Reading Binder Changes Against a YCII-Related Domain

The target is a YCII-related domain-containing protein from Actinomycetes, and the binder is a nanobody.

Target sequence: MPEYVFLLLGDEAQDEALSPQEWEEAFAAHGAFSEEVARRGAEITGGQALMPTSTATTVRFEGGEAVGVTDGPFVELKEALGGFYVIRCRDLDQALELARLVPMGSGGVEVRPVMGEDHRG

Starting binder sequence: QVQLQESGGGLVQAGGSLRLSCAASGTGGGPPIMGWYRQAPGKEREFVATISFGGGTDYADSVKGRFTISRDNAKNTVYLQMNSLKPEDTAVYYCAVVVFNFGPDPEPSEYWGQGTQVTVSS

Predicted complex (target, then binder):
Amino acid sequence: MPEYVFLLLGDEAQDEALSPQEWEEAFAAHGAFSEEVARRGAEITGGQALMPTSTATTVRFEGGEAVGVTDGPFVELKEALGGFYVIRCRDLDQALELARLVPMGSGGVEVRPVMGEDHRG
Amino acid sequence: QVQLQESGGGLVQAGGSLRLSCAASGTGGGPPIMGWYRQAPGKEREFVATISFGGGTDYADSVKGRFTISRDNAKNTVYLQMNSLKPEDTAVYYCAVVVFNFGPDPEPSEYWGQGTQVTVSS
Repeated sequence: MPEYVFLLLGDEAQDEALSPQEWEEAFAAHGAFSEEVARRGAEITGGQALMPTSTATTVRFEGGEAVGVTDGPFVELKEALGGFYVIRCRDLDQALELARLVPMGSGGVEVRPVMGEDHRG
Repeated sequence: QVQLQESGGGLVQAGGSLRLSCAASGTGGGPPIMGWYRQAPGKEREFVATISFGGGTDYADSVKGRFTISRDNAKNTVYLQMNSLKPEDTAVYYCAVVVFNFGPDPEPSEYWGQGTQVTVSS
């Protein structure tokens, strides 16, 4: 079965406003998402939750050479990468069905096939 | 690896104050939740206070108004300011952090410090 990356692009200001209890509810919702992925015959094969963009550092390149190091993410956007999943599933139709289930308050889930022979799967 | 180092415990008379600190390392940045729990001899570990990365707080009713949790995200350090201490506050105080991993088993992971003793005498 092919793999897809699910890029979770969310509003960091909303995440930072969460109480400890609201964070616990968000964690539980991601656990429920994982159970539903398995119930539908798919598999989470990887993923990470990321720290906020305030902790990011960017190295920039020009002409194949590293030319600078700056604090912050590569691009300052309203919606920032907060984490990702790698999900093995039947096809893009199933990947999009699963993406609708990701517990997001706002923003979106960008679904992109992983490069490799399993894409046709 | 996640490591937690508590400090600031000790012996204090009732009505006094203490400030606990806990520095976290190995989390890659500021964990979403940091907090304090305590365990008195012969009792179960109980919740004291938590604070989210953005500063939202939650407190046990028994400490509300007397204890203040805060954090310094640049240092990945959580603090507990304990005022108007009572003998009932005597316990080992544990720092805790919660991180979340979106991997194959997306569950919170809890990490605990070794604890620091707080003793409140009458």

Nothing here was tested for binding: the structures and the effects of the changes alike are the output of a structure prediction model.

The first round made the change F100L in CDR3 of the binder, and it was disfavored by the calculation. (Residue numbers simply count along each chain.) In the starting design, the binder's F100 lay against F27 and H30, two aromatic residues on the target's helices. With L100 the model gave no placement reliable enough to read new contacts from. Leucine is greasy but has no ring, so a likely reason is the loss of aromatic contact. The starting design remained the incumbent.

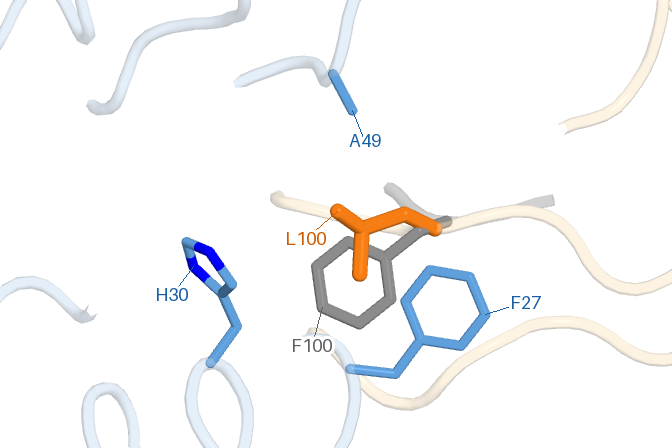
Close-up of F100L, with the old side chain gray, the new one orange and the target's F27, H30 and A49 blue. Only one of the repeated predictions is pictured each time, with dashes for its possible hydrogen bonds; some don't hold up in repeat predictions, and the text doesn't count them.

The next round made the change S52N in CDR2, and predicted affinity was lower. The binder's S52 had hydrogen-bonded to the backbone of the target's L18 and rested against P20. No trustworthy pose came back for N52, so the fate of those contacts is unknown. Asparagine is also polar but larger than serine, and the extra size may have been hard to fit here. The incumbent did not change.

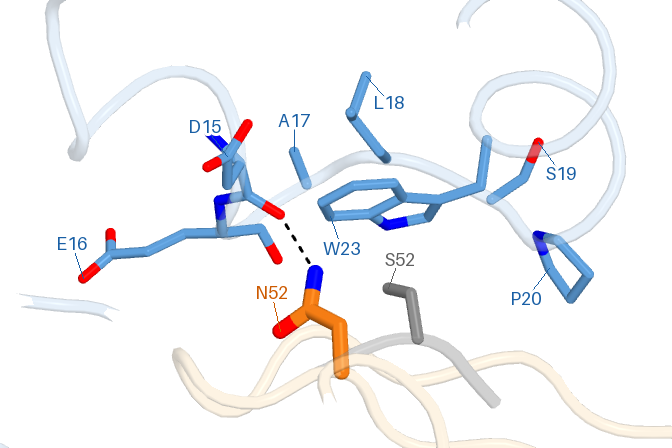
Close-up of S52N, showing the old and new side chains with the target's D15, E16, A17, L18, S19, P20 and W23.

The third round joined two changes, G30M in CDR1 and G103R in CDR3. The predicted effect was negative. G30 had made only slight contact with the target's M51, while G103 shared a backbone-to-backbone hydrogen bond with G47 on a target strand. The model could not place the double variant with confidence. Both changes put a long side chain where there had been none, so crowding is a plausible cause, but the pair cannot be pulled apart. The starting design was kept again.

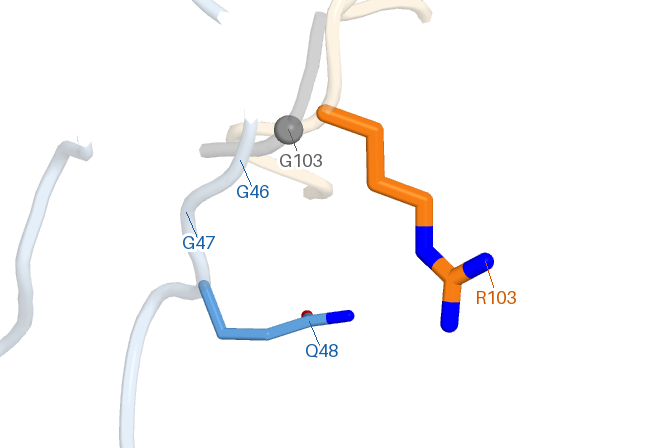
Close-up of G103R, showing the old and new residues with the target's G46, G47 and Q48.

The fourth round made the change P108R in CDR3, and it was strongly favored by the calculation. P108 had only touched the target's F27. R108 kept that contact and added a salt bridge with E24, one helical turn away. Pairing a positive side chain with this negative one probably accounts for much of the predicted gain. Nearby, F100 came to rest on W23 and P104 on I44 and G46, while F102 gave up G47 and Y85. P108R was carried forward in the new incumbent.

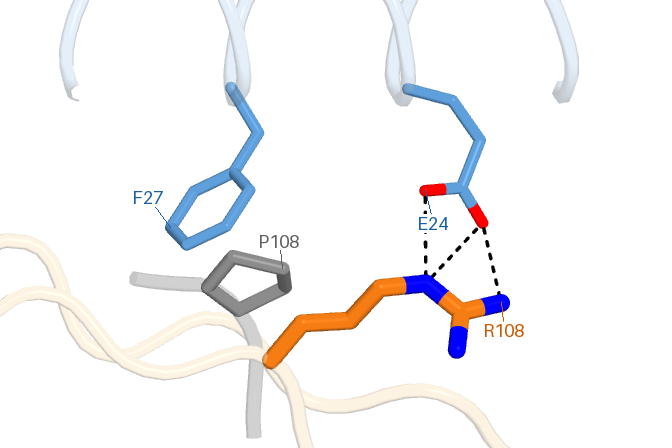
Close-up of P108R, showing the old and new side chains with the target's E24 and F27.

The fifth round tried V98K+P104H, both in CDR3, and predicted affinity fell. V98 had made slight contact with the target's E24; K98 formed a salt bridge with E24 and also lay on F27. P104 had rested against the strand residues I44, T45 and G46, and H104 held no lasting contact with the target. The whole pose shifted, and D58 lost its hydrogen bond to the backbone of Q21. It seems that a second positive charge near E24 did not make up for what was lost, though neither change can be blamed alone. The incumbent stood.

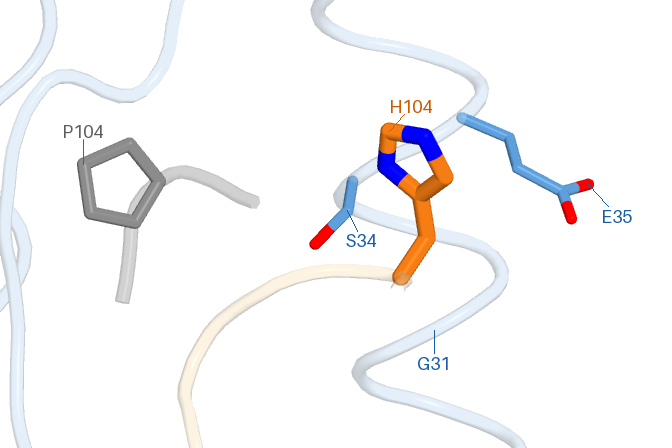
Close-up of P104H, with the old binder laid onto the new pose and the target's G31, S34 and E35 shown.

The next round made the change R108Y, and it was predicted to be highly damaging. R108 had held its salt bridge with the target's E24 and lain along F27. Y108 still reached E24, with a hydrogen bond, but its contact with F27 was gone. Tyrosine is neutral, so it cannot replace the charge pairing, which probably contributed to the loss. The incumbent kept R108.

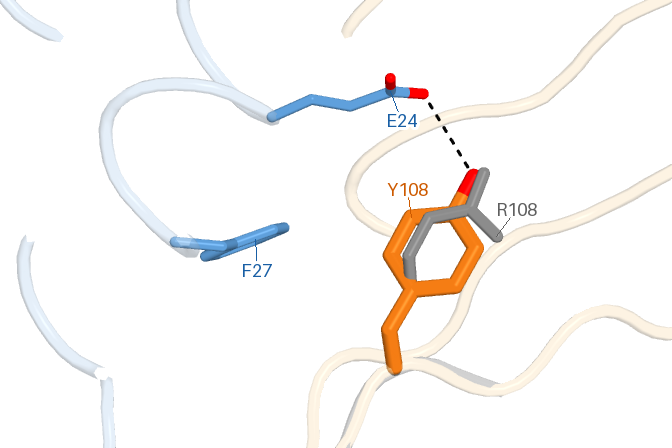
Close-up of R108Y, showing the old and new side chains with the target's E24 and F27.

The seventh round paired F100Y+N101H in CDR3. The pair was disfavored by the calculation. In the incumbent, F100 lay against the target's W23, E24 and F27. Y100 kept all three and gained a hydrogen bond to E24. N101 had only brushed F27 and Q48, and H101 only brushed F27. Elsewhere, the binder's I33 lost its contact with E24. These contacts do not clearly explain the fall, since one hydrogen bond was gained and little was lost. The incumbent was unchanged.

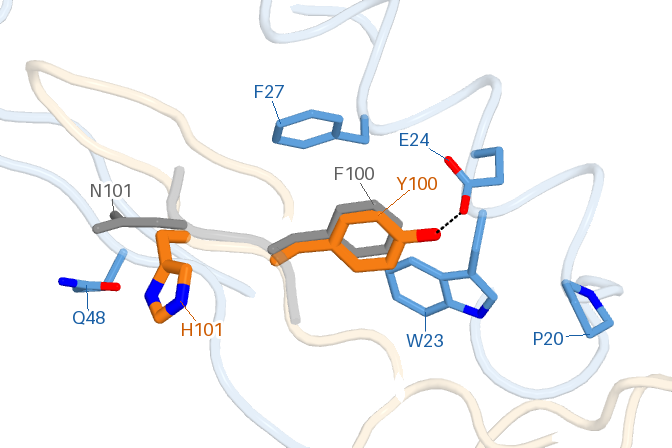
Close-up of F100Y+N101H, showing the old and new side chains with the target's P20, W23, E24, F27 and Q48.

The eighth round returned to position 108 with R108E, and the predicted effect was negative. The salt bridge between R108 and the target's E24 was replaced by two like charges close together, although E108 still touched F27. Repulsion between the two glutamates is the likely reason. Charge alone is not the full account, however: neutral tyrosine had been predicted to do more harm here than glutamate, and the contacts do not settle why. R108 stayed in the incumbent.

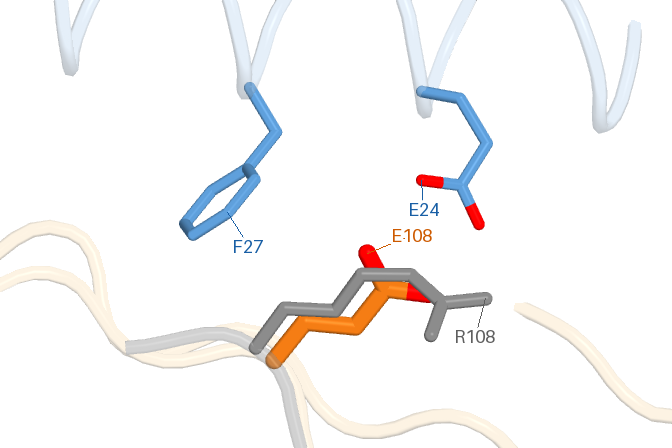
Close-up of R108E, showing the old and new side chains with the target's E24 and F27.

The ninth round made the change D58E in CDR2, and it was predicted to be tolerated, with no real difference from the incumbent. D58 had hydrogen-bonded to the backbone of the target's Q21. E58 kept that bond and also rested on P20 and Q21. The two side chains carry the same charge and differ by one carbon, which fits so small an effect. With no gain to carry forward, D58 was retained.

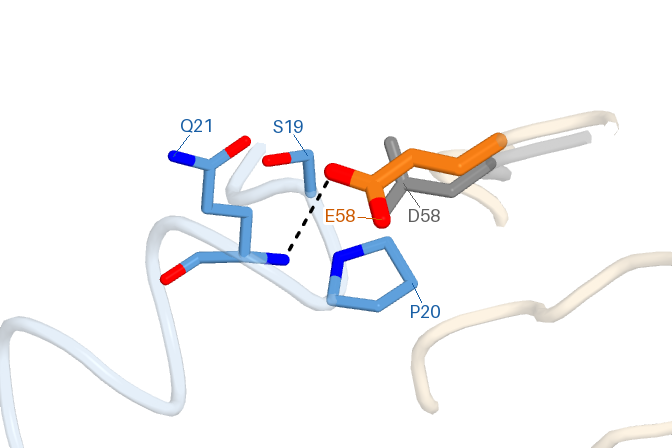
Close-up of D58E, showing the old and new side chains with the target's S19, P20 and Q21.

The next round changed E107 in CDR3 to leucine, E107L, and predicted affinity was about the same. This is a drastic swap in chemistry, from a negative side chain to a greasy one. Yet E107 had made only a slight contact with the target's F27, and L107 did no more. A side chain with so little to do at the interface probably has little to lose. The incumbent stayed as it was.

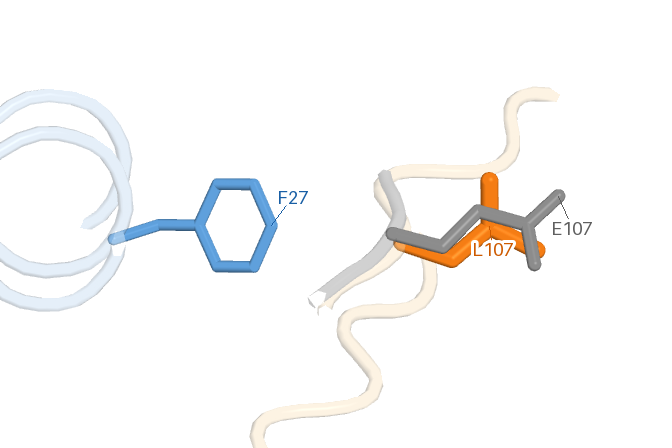
Close-up of E107L, showing the old and new side chains with the target's F27.

The eleventh round made the change F100Y by itself, and predicted affinity was lower. As in the earlier pair, Y100 stayed against the target's W23, E24 and F27 and hydrogen-bonded to E24, while I33 lost E24. The backbone of F102 also gained a hydrogen bond to Q48. So F100Y is unfavorable in the model even without N101H, whose own effect remains unknown. Perhaps the added hydroxyl is poorly suited to this mostly greasy contact, but the contacts do not prove it. F100 was kept.

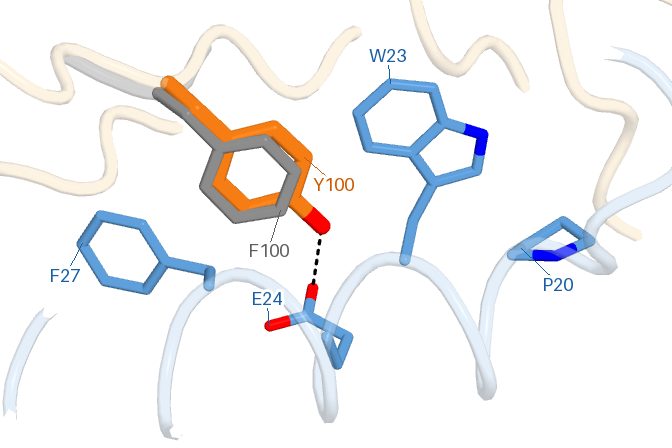
Close-up of F100Y, showing the old and new side chains with the target's P20, W23, E24 and F27.

The twelfth round made the change P32R in CDR1, and it was favored by the calculation. In the incumbent, P32 had no lasting contact with the target. R32 formed a salt bridge with the helix residue E16 and lay against W23 and M51; I33 let go of W23. The likely reason is again a positive side chain meeting a negative one, here at a position that had been idle. P32R joined P108R in the new incumbent.

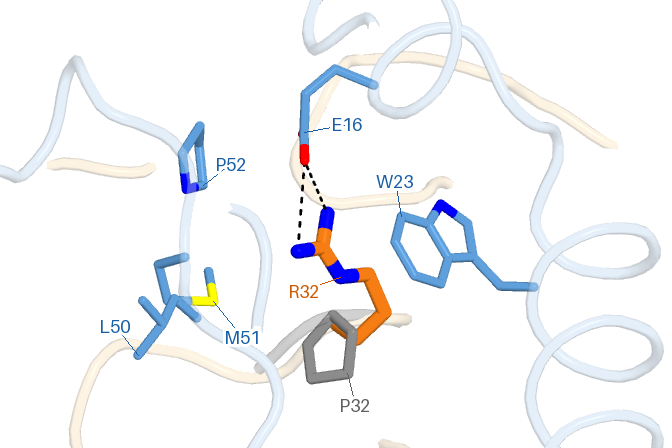
Close-up of P32R, showing the old and new side chains with the target's E16, W23, L50, M51 and P52.

The thirteenth round went back to position 107 with E107S, and the predicted effect was close to nil. Like E107 before it, S107 made only slight contact with the target's F27. The backbone of F102 gained a hydrogen bond to Q48, with no visible benefit in the prediction. Negative, greasy and small polar side chains had now all come out level at 107, which suggests that the position matters little to the interface. The incumbent was not replaced.

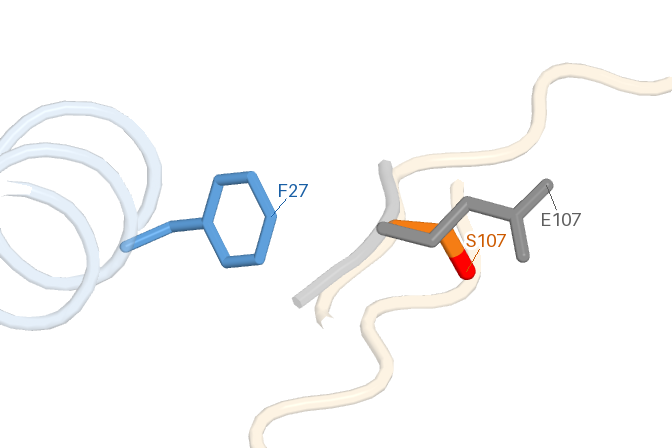
Close-up of E107S, showing the old and new side chains with the target's F27.

The next round made the change R32N, which was predicted to be severely damaging. R32 had bridged to the target's E16 and rested on W23 and M51; N32 held no lasting contact at all. Asparagine is shorter and uncharged, so it cannot form the salt bridge, and this probably explains much of the drop. D58 picked up P20 and F102 picked up W23, but F53 lost T55. R32 stayed in the incumbent.

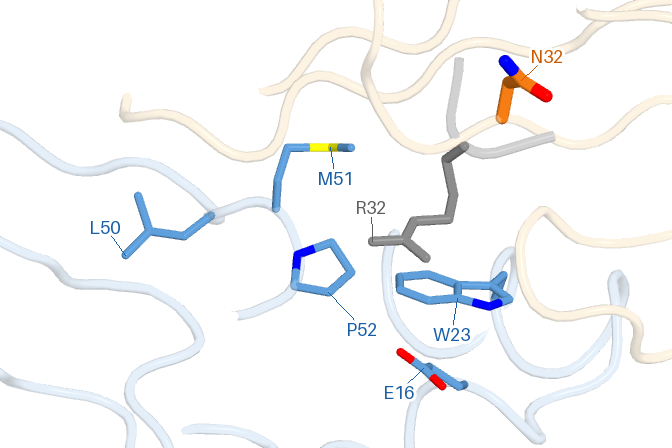
Close-up of R32N, showing the old and new side chains with the target's E16, W23, L50, M51 and P52.

The fifteenth round made the change S52Y in CDR2, and predicted affinity fell steeply. S52 had hydrogen-bonded to the backbone of the target's L18 and touched P20. Y52 covered more of the target, lying on E16, L18, P20 and W23, but the hydrogen bond was gone. R32 also lost its salt bridge with E16 and bonded to the backbone of L50 instead. A bulky ring seems to have disturbed its surroundings more than its own contacts repaid. S52 was retained.

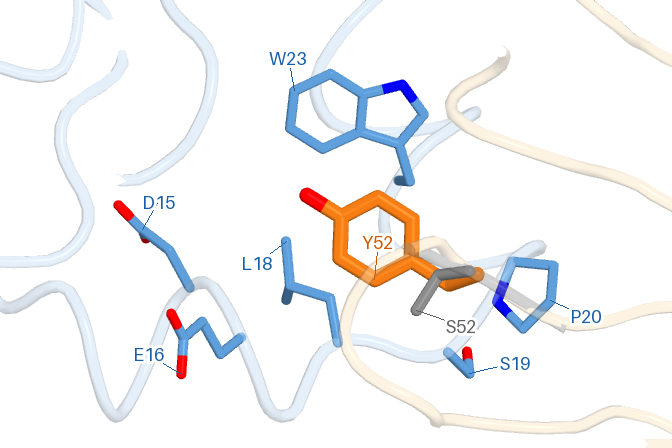
Close-up of S52Y, showing the old and new side chains with the target's D15, E16, L18, S19, P20 and W23.

The sixteenth round joined S52G+D58M, both in CDR2, and the pair was strongly disfavored by the calculation. G52 has no side chain to hydrogen-bond to the target's L18 and only grazed L18, P20 and W23. M58 lay on P20 and Q21 but lost the bond D58 had made to the backbone of Q21. R32 again let go of E16. Losing two polar side chains, and their hydrogen bonds, is a reasonable explanation, but the two shares cannot be divided. The incumbent stood.

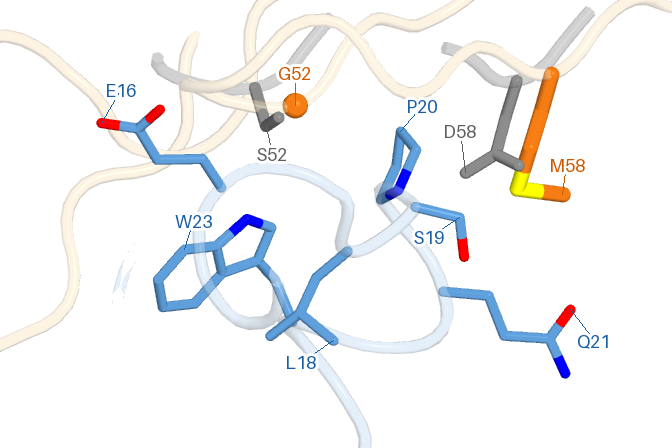
Close-up of S52G+D58M, showing the old and new side chains with the target's E16, L18, S19, P20, Q21 and W23.

The seventeenth round joined N101D+P106Y in CDR3, and predicted affinity rose. D101 kept the hydrogen bond that N101 had made to the target's Q48. P106 had touched only F27; Y106 stayed on F27, reached G31 and hydrogen-bonded to the backbone of F27. The new contacts all belong to Y106, and a larger aromatic side chain with a polar group can plausibly supply them. Still, the changes were never separated, so the gain belongs to the pair. Both were carried forward with P32R and P108R.

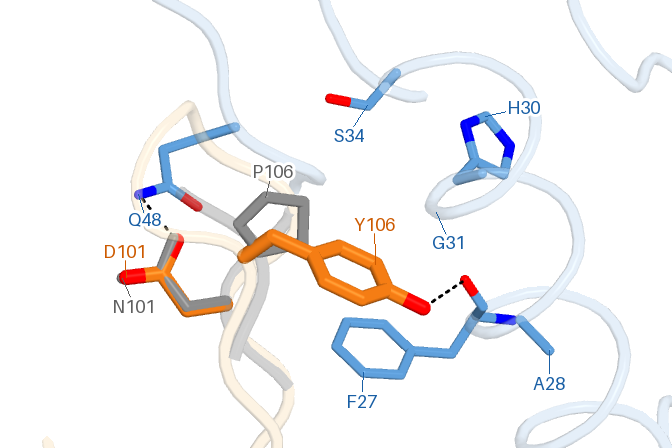
Close-up of N101D+P106Y, showing the old and new side chains with the target's F27, A28, H30, G31, S34 and Q48.

The eighteenth round joined G54S in CDR2 with G103N in CDR3, and the pair was predicted to be highly damaging. The backbone of G54 had hydrogen-bonded to the target's E16; S54 bonded to W23 instead. At 103, both residues made only slight contact with G47 and Q48. R32 lost E16 and W23, and S52 lost its bond to the backbone of L18. Adding a side chain at G54 may have upset this corner, but the pair leaves that unproven. The incumbent was kept.

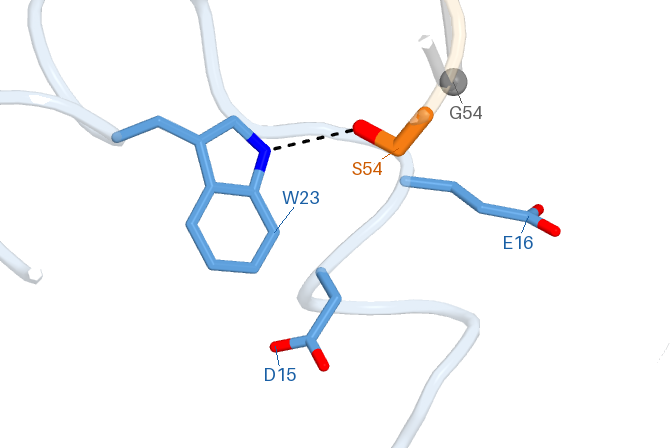
Close-up of G54S, showing the old and new residues with the target's D15, E16 and W23.

The best design overall was therefore the one carrying P32R, N101D, P106Y and P108R, with a predicted affinity far higher than that of the starting design.

Best binder sequence: QVQLQESGGGLVQAGGSLRLSCAASGTGGGPRIMGWYRQAPGKEREFVATISFGGGTDYADSVKGRFTISRDNAKNTVYLQMNSLKPEDTAVYYCAVVVFDFGPDYERSEYWGQGTQVTVSS

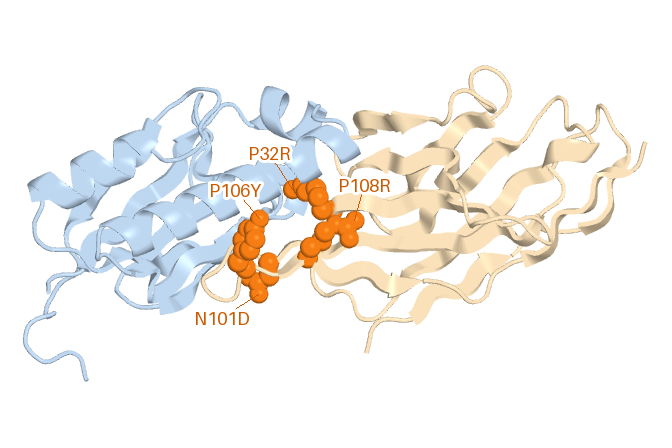
The whole final complex, with the target pale blue, the binder pale orange and the side chains that differ from the start shown as orange spheres.

Taken together, the predictions favor a binder that answers the target's two helix glutamates with positive charge. Arginine at 108 suits E24 and F27, and arginine at 32 suits E16 and W23. At 108, neither a neutral tyrosine nor a negative glutamate was an adequate substitute; at 32, neither proline nor asparagine was. Placing a negative side chain beside E24 is best avoided, and a second positive one there, tried only together with P104H, brought no predicted benefit.

Between these charges, the target offers a greasy, aromatic surface around W23 and F27. Position 100 favors phenylalanine: leucine and tyrosine both came out lower. At 106, a tyrosine that can reach F27 and G31 looks useful, though it was tested only alongside N101D. P104 rests on the strand residues I44, T45 and G46, and a greasy side chain seems sensible there, with the caution that P104H was tried only with V98K.

CDR2 calls for small, polar side chains that can bond to the target's backbone. Serine at 52 does this at L18, and asparagine and tyrosine were both disfavored; glycine also fared badly, but only in company with D58M. An acid at 58 does the same at Q21, where aspartate and glutamate came out alike. Glycines 54 and 103 are best left alone for now, since every change to them came in a pair that was predicted to do harm. Position 107 is the freest of those tested, and could be altered for other reasons at little predicted cost.

The broader lesson is that counting contacts is not enough. Y100 gained a hydrogen bond and Y52 touched more of the target, yet both were predicted to be worse. When judging a change, ask what the old residue was doing, and whether its neighbors can go on doing their work.